# Cyclic nucleotide-binding protein: a minibinder, step by step

The target is a bacterial cyclic nucleotide-binding protein.

Target sequence: MTAQRNGIVGESKITNHIIDCLSFIPLFDGLSPADLRIVAKHMHFIEVDEGELVFEEGEPGDYVCFVASGSLEVIKESSKGERAALATLSRGRSIGEMALIDEFPRSATVIAKTSATLITLSRGNFNLILANHPQAGVPVLKGLSRLLSMNLRKTSGQLANLMLSYE

Starting binder: SREARVEAAGLAILILFIFALSEKAKREVVERLRERGITPEELRRVFERYRDFLRETVGPKVDELAEELFRLAES

Structure prediction before any mutation:
Amino acid sequence: MTAQRNGIVGESKITNHIIDCLSFIPLFDGLSPADLRIVAKHMHFIEVDEGELVFEEGEPGDYVCFVASGSLEVIKESSKGERAALATLSRGRSIGEMALIDEFPRSATVIAKTSATLITLSRGNFNLILANHPQAGVPVLKGLSRLLSMNLRKTSGQLANLMLSYE
Amino acid sequence: SREARVEAAGLAILILFIFALSEKAKREVVERLRERGITPEELRRVFERYRDFLRETVGPKVDELAEELFRLAES
Repeated sequence: MTAQRNGIVGESKITNHIIDCLSFIPLFDGLSPADLRIVAKHMHFIEVDEGELVFEEGEPGDYVCFVASGSLEVIKESSKGERAALATLSRGRSIGEMALIDEFPRSATVIAKTSATLITLSRGNFNLILANHPQAGVPVLKGLSRLLSMNLRKTSGQLANLMLSYE
Repeated sequence: SREARVEAAGLAILILFIFALSEKAKREVVERLRERGITPEELRRVFERYRDFLRETVGPKVDELAEELFRLAES
């Protein structure tokens, strides 16, 4: 597969596809079209079949997933081995955003509820964006900050975790 | 330019520290800061640039958290 950097040939088609999918993802709302293209060039599609494991609770996590099509199911297992479905994620939703900024293990198991196409961004590639294209990376960091803060505010433990979890 | 890279890397470090949930995570953030070669003075300038955004987004505790990070970076 030949890489094309001016956006006219095969690489441009893949990158444009990713860009179209990113339009449904609020994390990237602050990016200009040019910066969004830079970010998209550092991302990859993966395909998962219905029932296929995306990642398992406790695994090291170094990438974030965005749902381009299909749906995922988020599952948490209790200490007693009981499983609960916490959420279904469809197009435009993301899972694992914290992997961009920290190295904690995955906090839940994610499986494909239907066949799905995901867009991934690794922490390594995000670090390359920050190093080589800071003008694109800063808006992503701001979007991430808003997302993390909003999620914390919406949970019953959000403010307590933010204020008390410095240890 | 170095200034632009320091700005982006410094902001990433600040966010990592602000949302760090454990002392282990905080130590890892400080190690990443050192690997990037960002001086405490540079980090302070980045914080001042984004302070209003961070206070609006996360809350006033960011000042205390940033000072903790600066102290760790200087030690």

The structures and the outcomes below all come from computation, not measurement, so read every effect on binding as a prediction.

## Helices 1 and 2, beside target residues 101 to 141

The first template, meaning the best design so far, is the starting binder. The first step makes two replacements: L to K at position 16 and R to A at position 32. On binder helix 1, L16 packs against the target's I101 and D102. On helix 2, R32 forms a salt bridge with the target's E103. Would the L16K, R32A variant outcompete the template for the target? No, it would plausibly lose, and by a wide predicted margin, so the template stays. The model finds no trustworthy placement for either new side chain. Probably the pair costs too much together: a charge replaces a greasy contact, and E103 loses its positive partner.

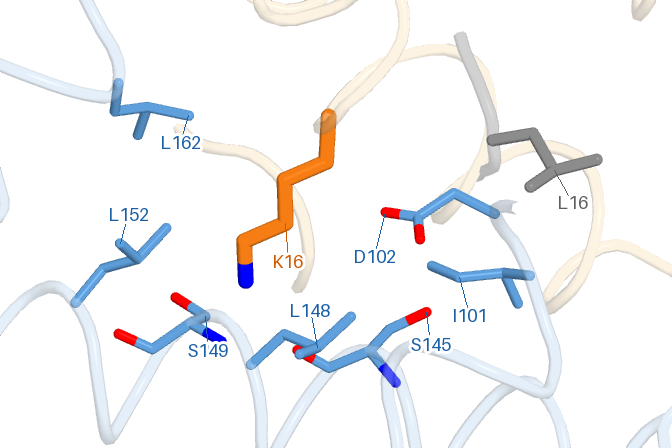
Binder position 16 with L in gray and its replacement K in orange, laid onto the earlier design's pose, near target residues in blue that include I101 and D102. Throughout, dashed lines are the polar contacts of just the one model drawn; the text goes by what most predictions agree on, which may be fewer bonds.

Next come I to S at position 15 and E to P at position 23. I15, on helix 1, packs against the target's L141; E23, on helix 2, has no lasting contact with the target. Is I15S with E23P tolerated without loss of affinity? No, the predicted loss is large, and the template is kept. Neither new residue can be placed reliably. Serine is small and polar where isoleucine was greasy, and proline tends to disrupt helices; the step cannot say which matters more.

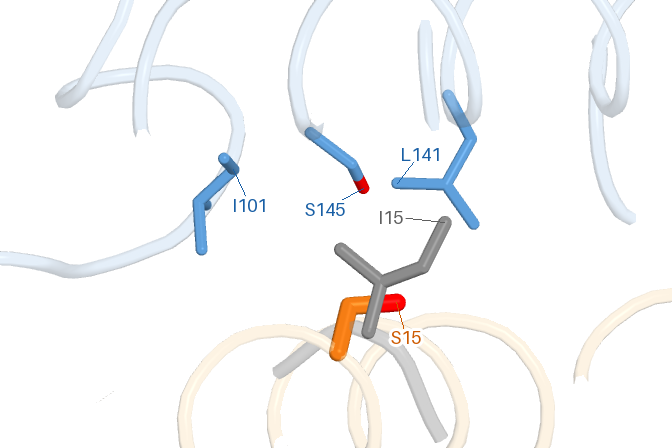
I to S at binder position 15, with target residues I101, L141 and S145.

## Helix 1 from position 5 to position 16, with its neighbors

This step pairs R to Q at position 5 with T to N at position 57. R5, on helix 1, packs against the target's A131. T57, on helix 3, packs against S145 and R146, and its backbone hydrogen-bonds to S149 and R153. If we swap in the R5Q, T57N variant, does the binder hold onto the target any differently? Not really; the prediction is about the same, and the template does not change. Q5 now hydrogen-bonds through its side chain to the backbone of A131, while N57 gives up S145 but keeps its other contacts. The small gain and the small loss may simply cancel.

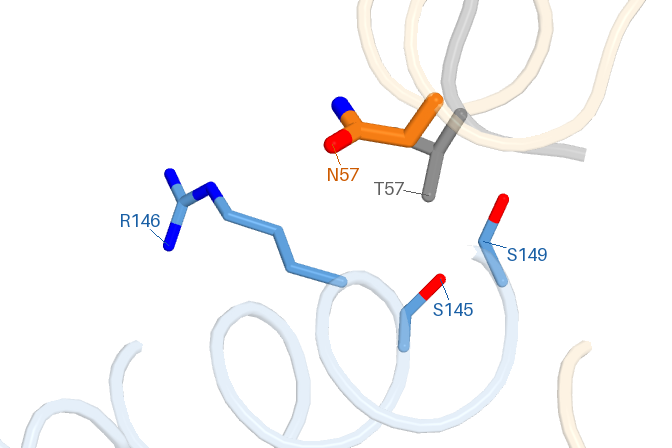
T to N at binder position 57, with target residues S145, R146 and S149.

Now A becomes L at position 12, and L becomes K at position 16. A12 packs against the target's L141, and L16 against I101 and D102. Does the A12L, L16K variant bind the target less or more avidly than the template? Far less avidly, by prediction, so the template carries on. Neither replacement gets a dependable position. Lysine again puts a charge where leucine made a greasy contact, and the bulkier leucine at 12 may add crowding.

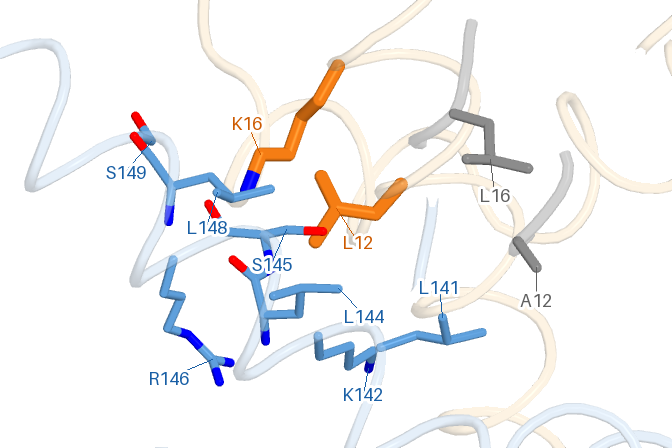
L to K at binder position 16 and A to L at position 12, laid onto the earlier design's pose, with target residues including L141, S145 and L148.

Here L becomes W at position 11, and R becomes E at position 32. L11 packs against the target's L141; R32 holds its salt bridge with E103. Would the L11W, R32E variant outcompete the template? No, plausibly it would lose, again by a large predicted margin, and the template stands. The model cannot settle either side chain. A glutamate at 32 would bring negative charge toward the negative E103, a likely handicap, though the much larger tryptophan may share the blame.

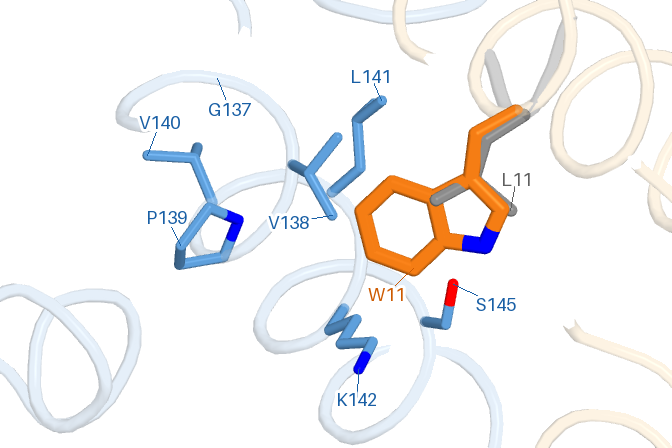
L to W at binder position 11, laid onto the earlier design's pose, with target residues including V138, L141 and K142.

## The arginines of helix 2

The replacements are R to I at position 5 and R to M at position 32. As before, R5 packs against the target's A131, and R32 is salt-bridged to E103. Is R5I with R32M tolerated without loss of affinity? No, some affinity is predicted to be lost, and the template is retained. I5 makes only slight contact with A131 and P134, and M32 has no stable partner on the target. Uncharged methionine cannot form the salt bridge, which probably explains at least part of the drop.

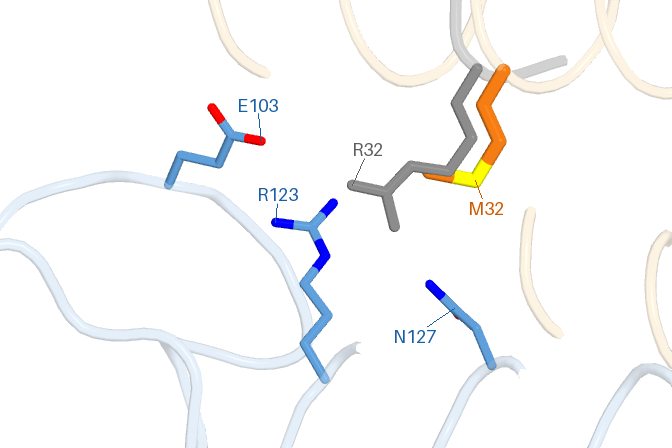
R to M at binder position 32, with target residues E103, R123 and N127.

Two more replacements follow: R to Q at position 36 and F to Y at position 53. R36, on helix 2, only grazes the target's N127. F53, on helix 3, packs against K142 and S145. If we swap in the R36Q, F53Y variant, does the binder hold on any differently? Yes, it is predicted to lose much of its hold, and the template remains. Neither new side chain has a credible placement. Tyrosine adds a polar hydroxyl to the ring, which may suit this packed spot poorly, but the pair is not separated.

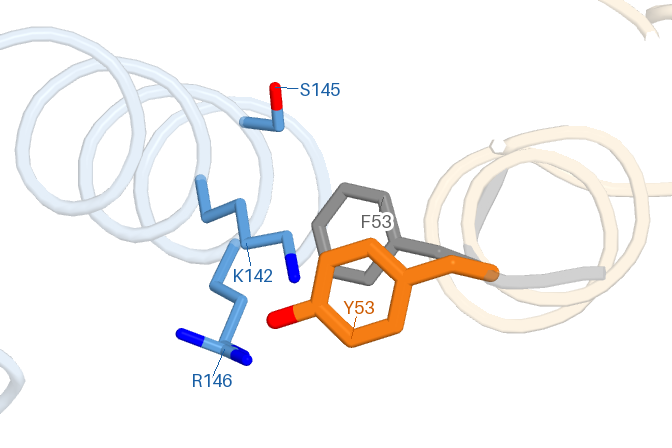
F to Y at binder position 53, laid onto the earlier design's pose, with target residues K142, S145 and R146.

## Helix 1 from position 4 to position 15, and helix 3

In this step A becomes F at position 9, and T becomes V at position 57. A9, on helix 1, has no lasting target contact. T57 packs against the target's S145 and R146, with backbone hydrogen bonds to S149 and R153. Is the A9F, T57V variant predicted to bind less or more avidly than the template? More avidly, and it becomes the new template. F9 now packs against N127, L130 and A131, while V57 keeps all of T57's contacts. The large aromatic ring likely supplies the gain, though the step does not isolate it.

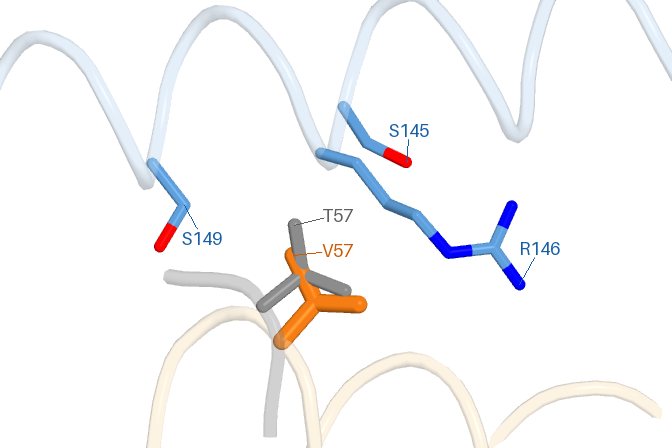
T to V at binder position 57, with target residues S145, R146 and S149.

The next pair is A to E at position 4 and K to Q at position 61. A4, near the start of helix 1, packs against the target's P134. K61, on helix 4, makes no lasting contact. Would the A4E, K61Q variant outcompete the template? Yes, plausibly it would, and it takes over as template. E4 still packs against P134, and Q61 still touches nothing steadily. The contacts therefore do not explain the predicted gain.

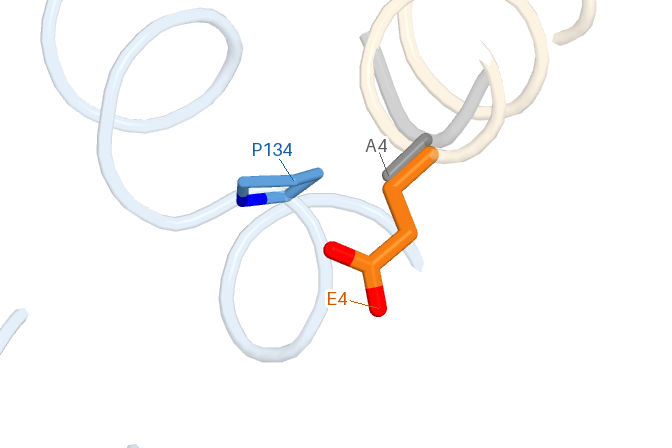
A to E at binder position 4, with target residue P134.

Now I becomes L at position 15, and F becomes L at position 53. In the current template I15 packs against the target's I101 and L141, and F53 against K142, S145 and R146. Is I15L with F53L tolerated without loss of affinity? No, a large loss is predicted, and the template holds its place. Neither leucine is placed with any assurance. Losing the aromatic ring at 53 is a plausible cause, but this step alone cannot assign it.

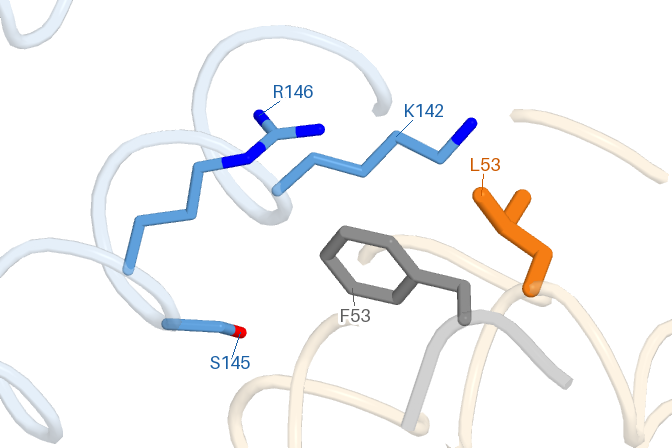
F to L at binder position 53, laid onto the earlier design's pose, with target residues K142, S145 and R146.

## Helix 2 against target residues 102 to 104, and the start of helix 1

The replacements are K to E at position 24 and V to A at position 29, both on helix 2. Neither K24 nor V29 has a lasting target contact. If we swap in the K24E, V29A variant, does the binder hold on any differently? Yes, it is predicted to hold on better, and it becomes the template. E24 now packs against the target's F104, while A29 still touches nothing steadily. The unchanged binder residue E28 also packs against D102, and its side chain hydrogen-bonds to the backbone of E103, despite the like charge nearby. These added contacts probably help.

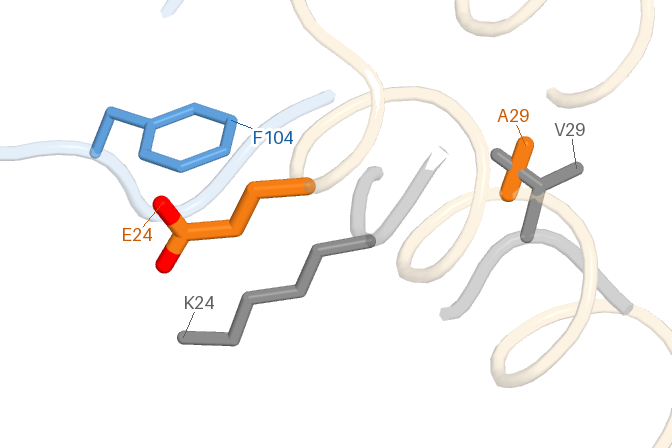
K to E at binder position 24 and V to A at position 29, with target residue F104.

This step changes E to L at position 4 and L to R at position 11. E4 packs against the target's P134, and L11 against L141. Does the E4L, L11R variant bind less or more avidly than the template? Far less avidly, by prediction, so the template is unchanged. Neither residue finds a convincing position. Arginine brings charge to a spot where leucine met leucine, a likely problem, though E4L may contribute.

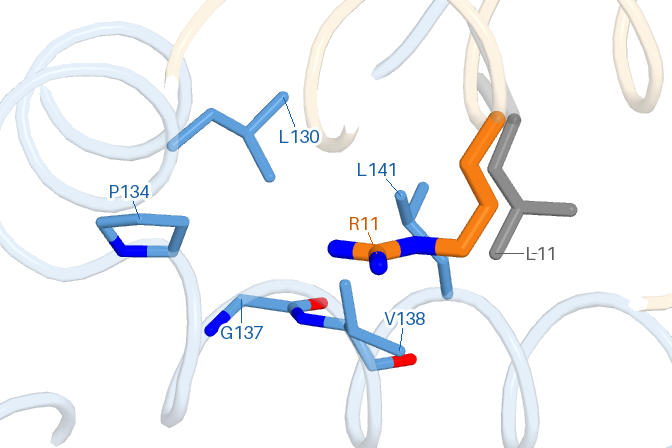
L to R at binder position 11, laid onto the earlier design's pose, with target residues including P134, V138 and L141.

Next, E becomes D at position 4, and R becomes K at position 32. E4 packs against the target's P134. R32 forms its salt bridge with E103 while sitting near the like-charged R123. Would the E4D, R32K variant outcompete the template? Plausibly not; the two look evenly matched, and the template stays. D4 still packs against P134, and K32 keeps the salt bridge. Both replacements preserve charge, which probably explains the small effect.

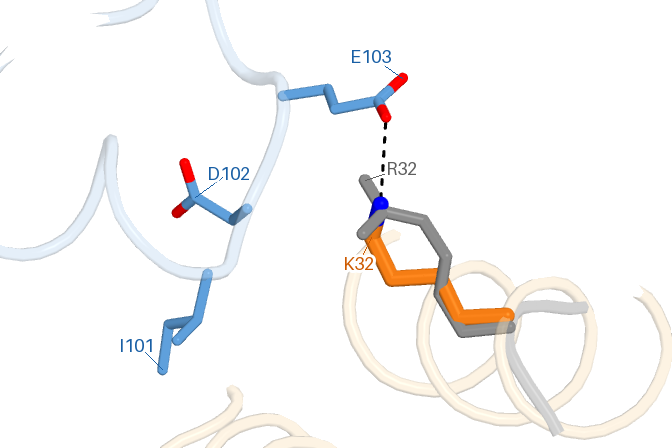
R to K at binder position 32, with target residues I101, D102 and E103.

## Helix 1 and the later part of helix 2

Here I becomes L at position 15, and R becomes I at position 36. I15 packs against the target's I101 and L141; R36 only brushes N127. Is I15L with R36I tolerated without loss of affinity? Yes, with predicted affinity about unchanged, so the template is not replaced. L15 packs against L141 and S145 instead, and I36 has no lasting contact. Leucine and isoleucine are similar in size and greasiness, which likely makes the exchange mild.

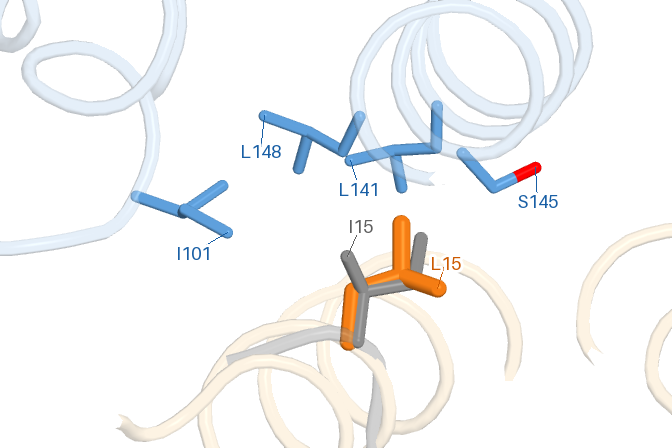
I to L at binder position 15, with target residues I101, L141, S145 and L148.

The following pair is A to L at position 25 and R to P at position 36, both on helix 2. A25 packs against the target's F104, and R36 has its faint touch on N127. If we swap in the A25L, R36P variant, does the binder hold on any differently? Yes, it is predicted to lose some hold, and the template is kept. L25 packs against both D102 and F104, while P36 touches nothing steadily. The contacts at 25 do not explain the loss; proline's tendency to disrupt a helix is one possible reason.

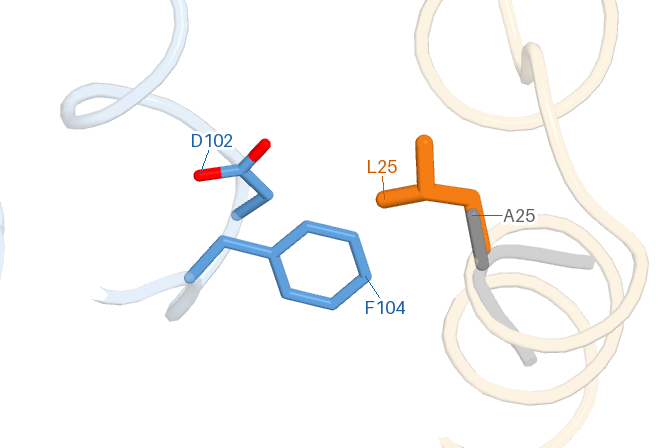
A to L at binder position 25, with target residues D102 and F104.

In this step both E4 and F9 become V. E4 packs against the target's P134, and F9 against N127, L130 and A131. Does the E4V, F9V variant bind less or more avidly than the template? Far less avidly, by prediction, and the template stays. V4 still packs against P134, but V9 has no lasting contact, and the neighboring binder residue A8 loses its packing on L130. Valine is much smaller than phenylalanine, so lost packing around 9 is the likelier cause.

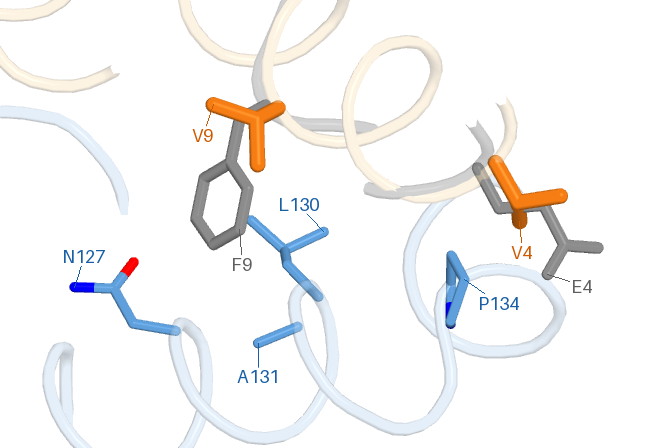
F to V at binder position 9 and E to V at position 4, with target residues N127, L130, A131 and P134.

## The whole complex

The best design overall is the template set by K24E and V29A. It also carries A9F, T57V, A4E and K61Q, and it is predicted to bind far better than the starting binder.

Best design: SREERVEAFGLAILILFIFALSEEAKREAVERLRERGITPEELRRVFERYRDFLREVVGPQVDELAEELFRLAES

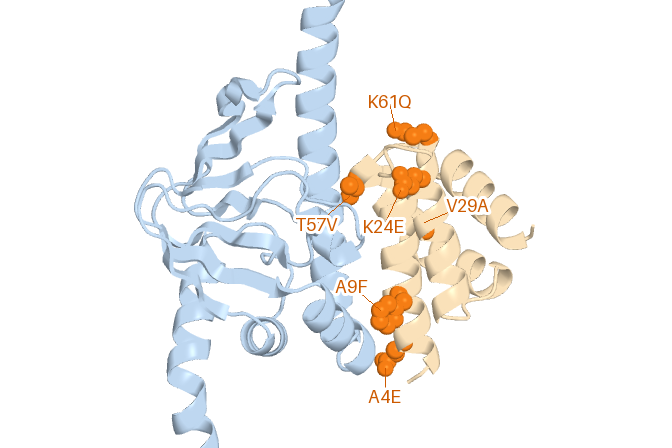
The whole complex, with the target in pale blue, the binder in pale orange and the side chains that differ from the starting binder as orange spheres.

## What this surface asks of a binder

The predictions favor a greasy helix 1. Leucine at 11 and 16 and isoleucine or leucine at 15 suit the stretch from I101 to L141; every polar or charged replacement there came with a large predicted loss, always alongside a second change. Phenylalanine at 9 appears to fill space beside N127, L130 and A131, and small alanine at 12 looks safer than leucine.

On helix 2, position 32 wants a positive charge facing E103: lysine serves about as well as arginine, while neutral or negative replacements accompanied losses. Glutamate at 24 can pack on F104. On helix 3, phenylalanine at 53 looks hard to replace, since both tyrosine and leucine came with large losses. Position 57 is more forgiving.

Glutamate or aspartate works at position 4, for reasons the contacts leave open. What to avoid, on these predictions, is charge in the greasy stretch, negative charge at 32, shrinking the side chain at 9, and proline within helix 2.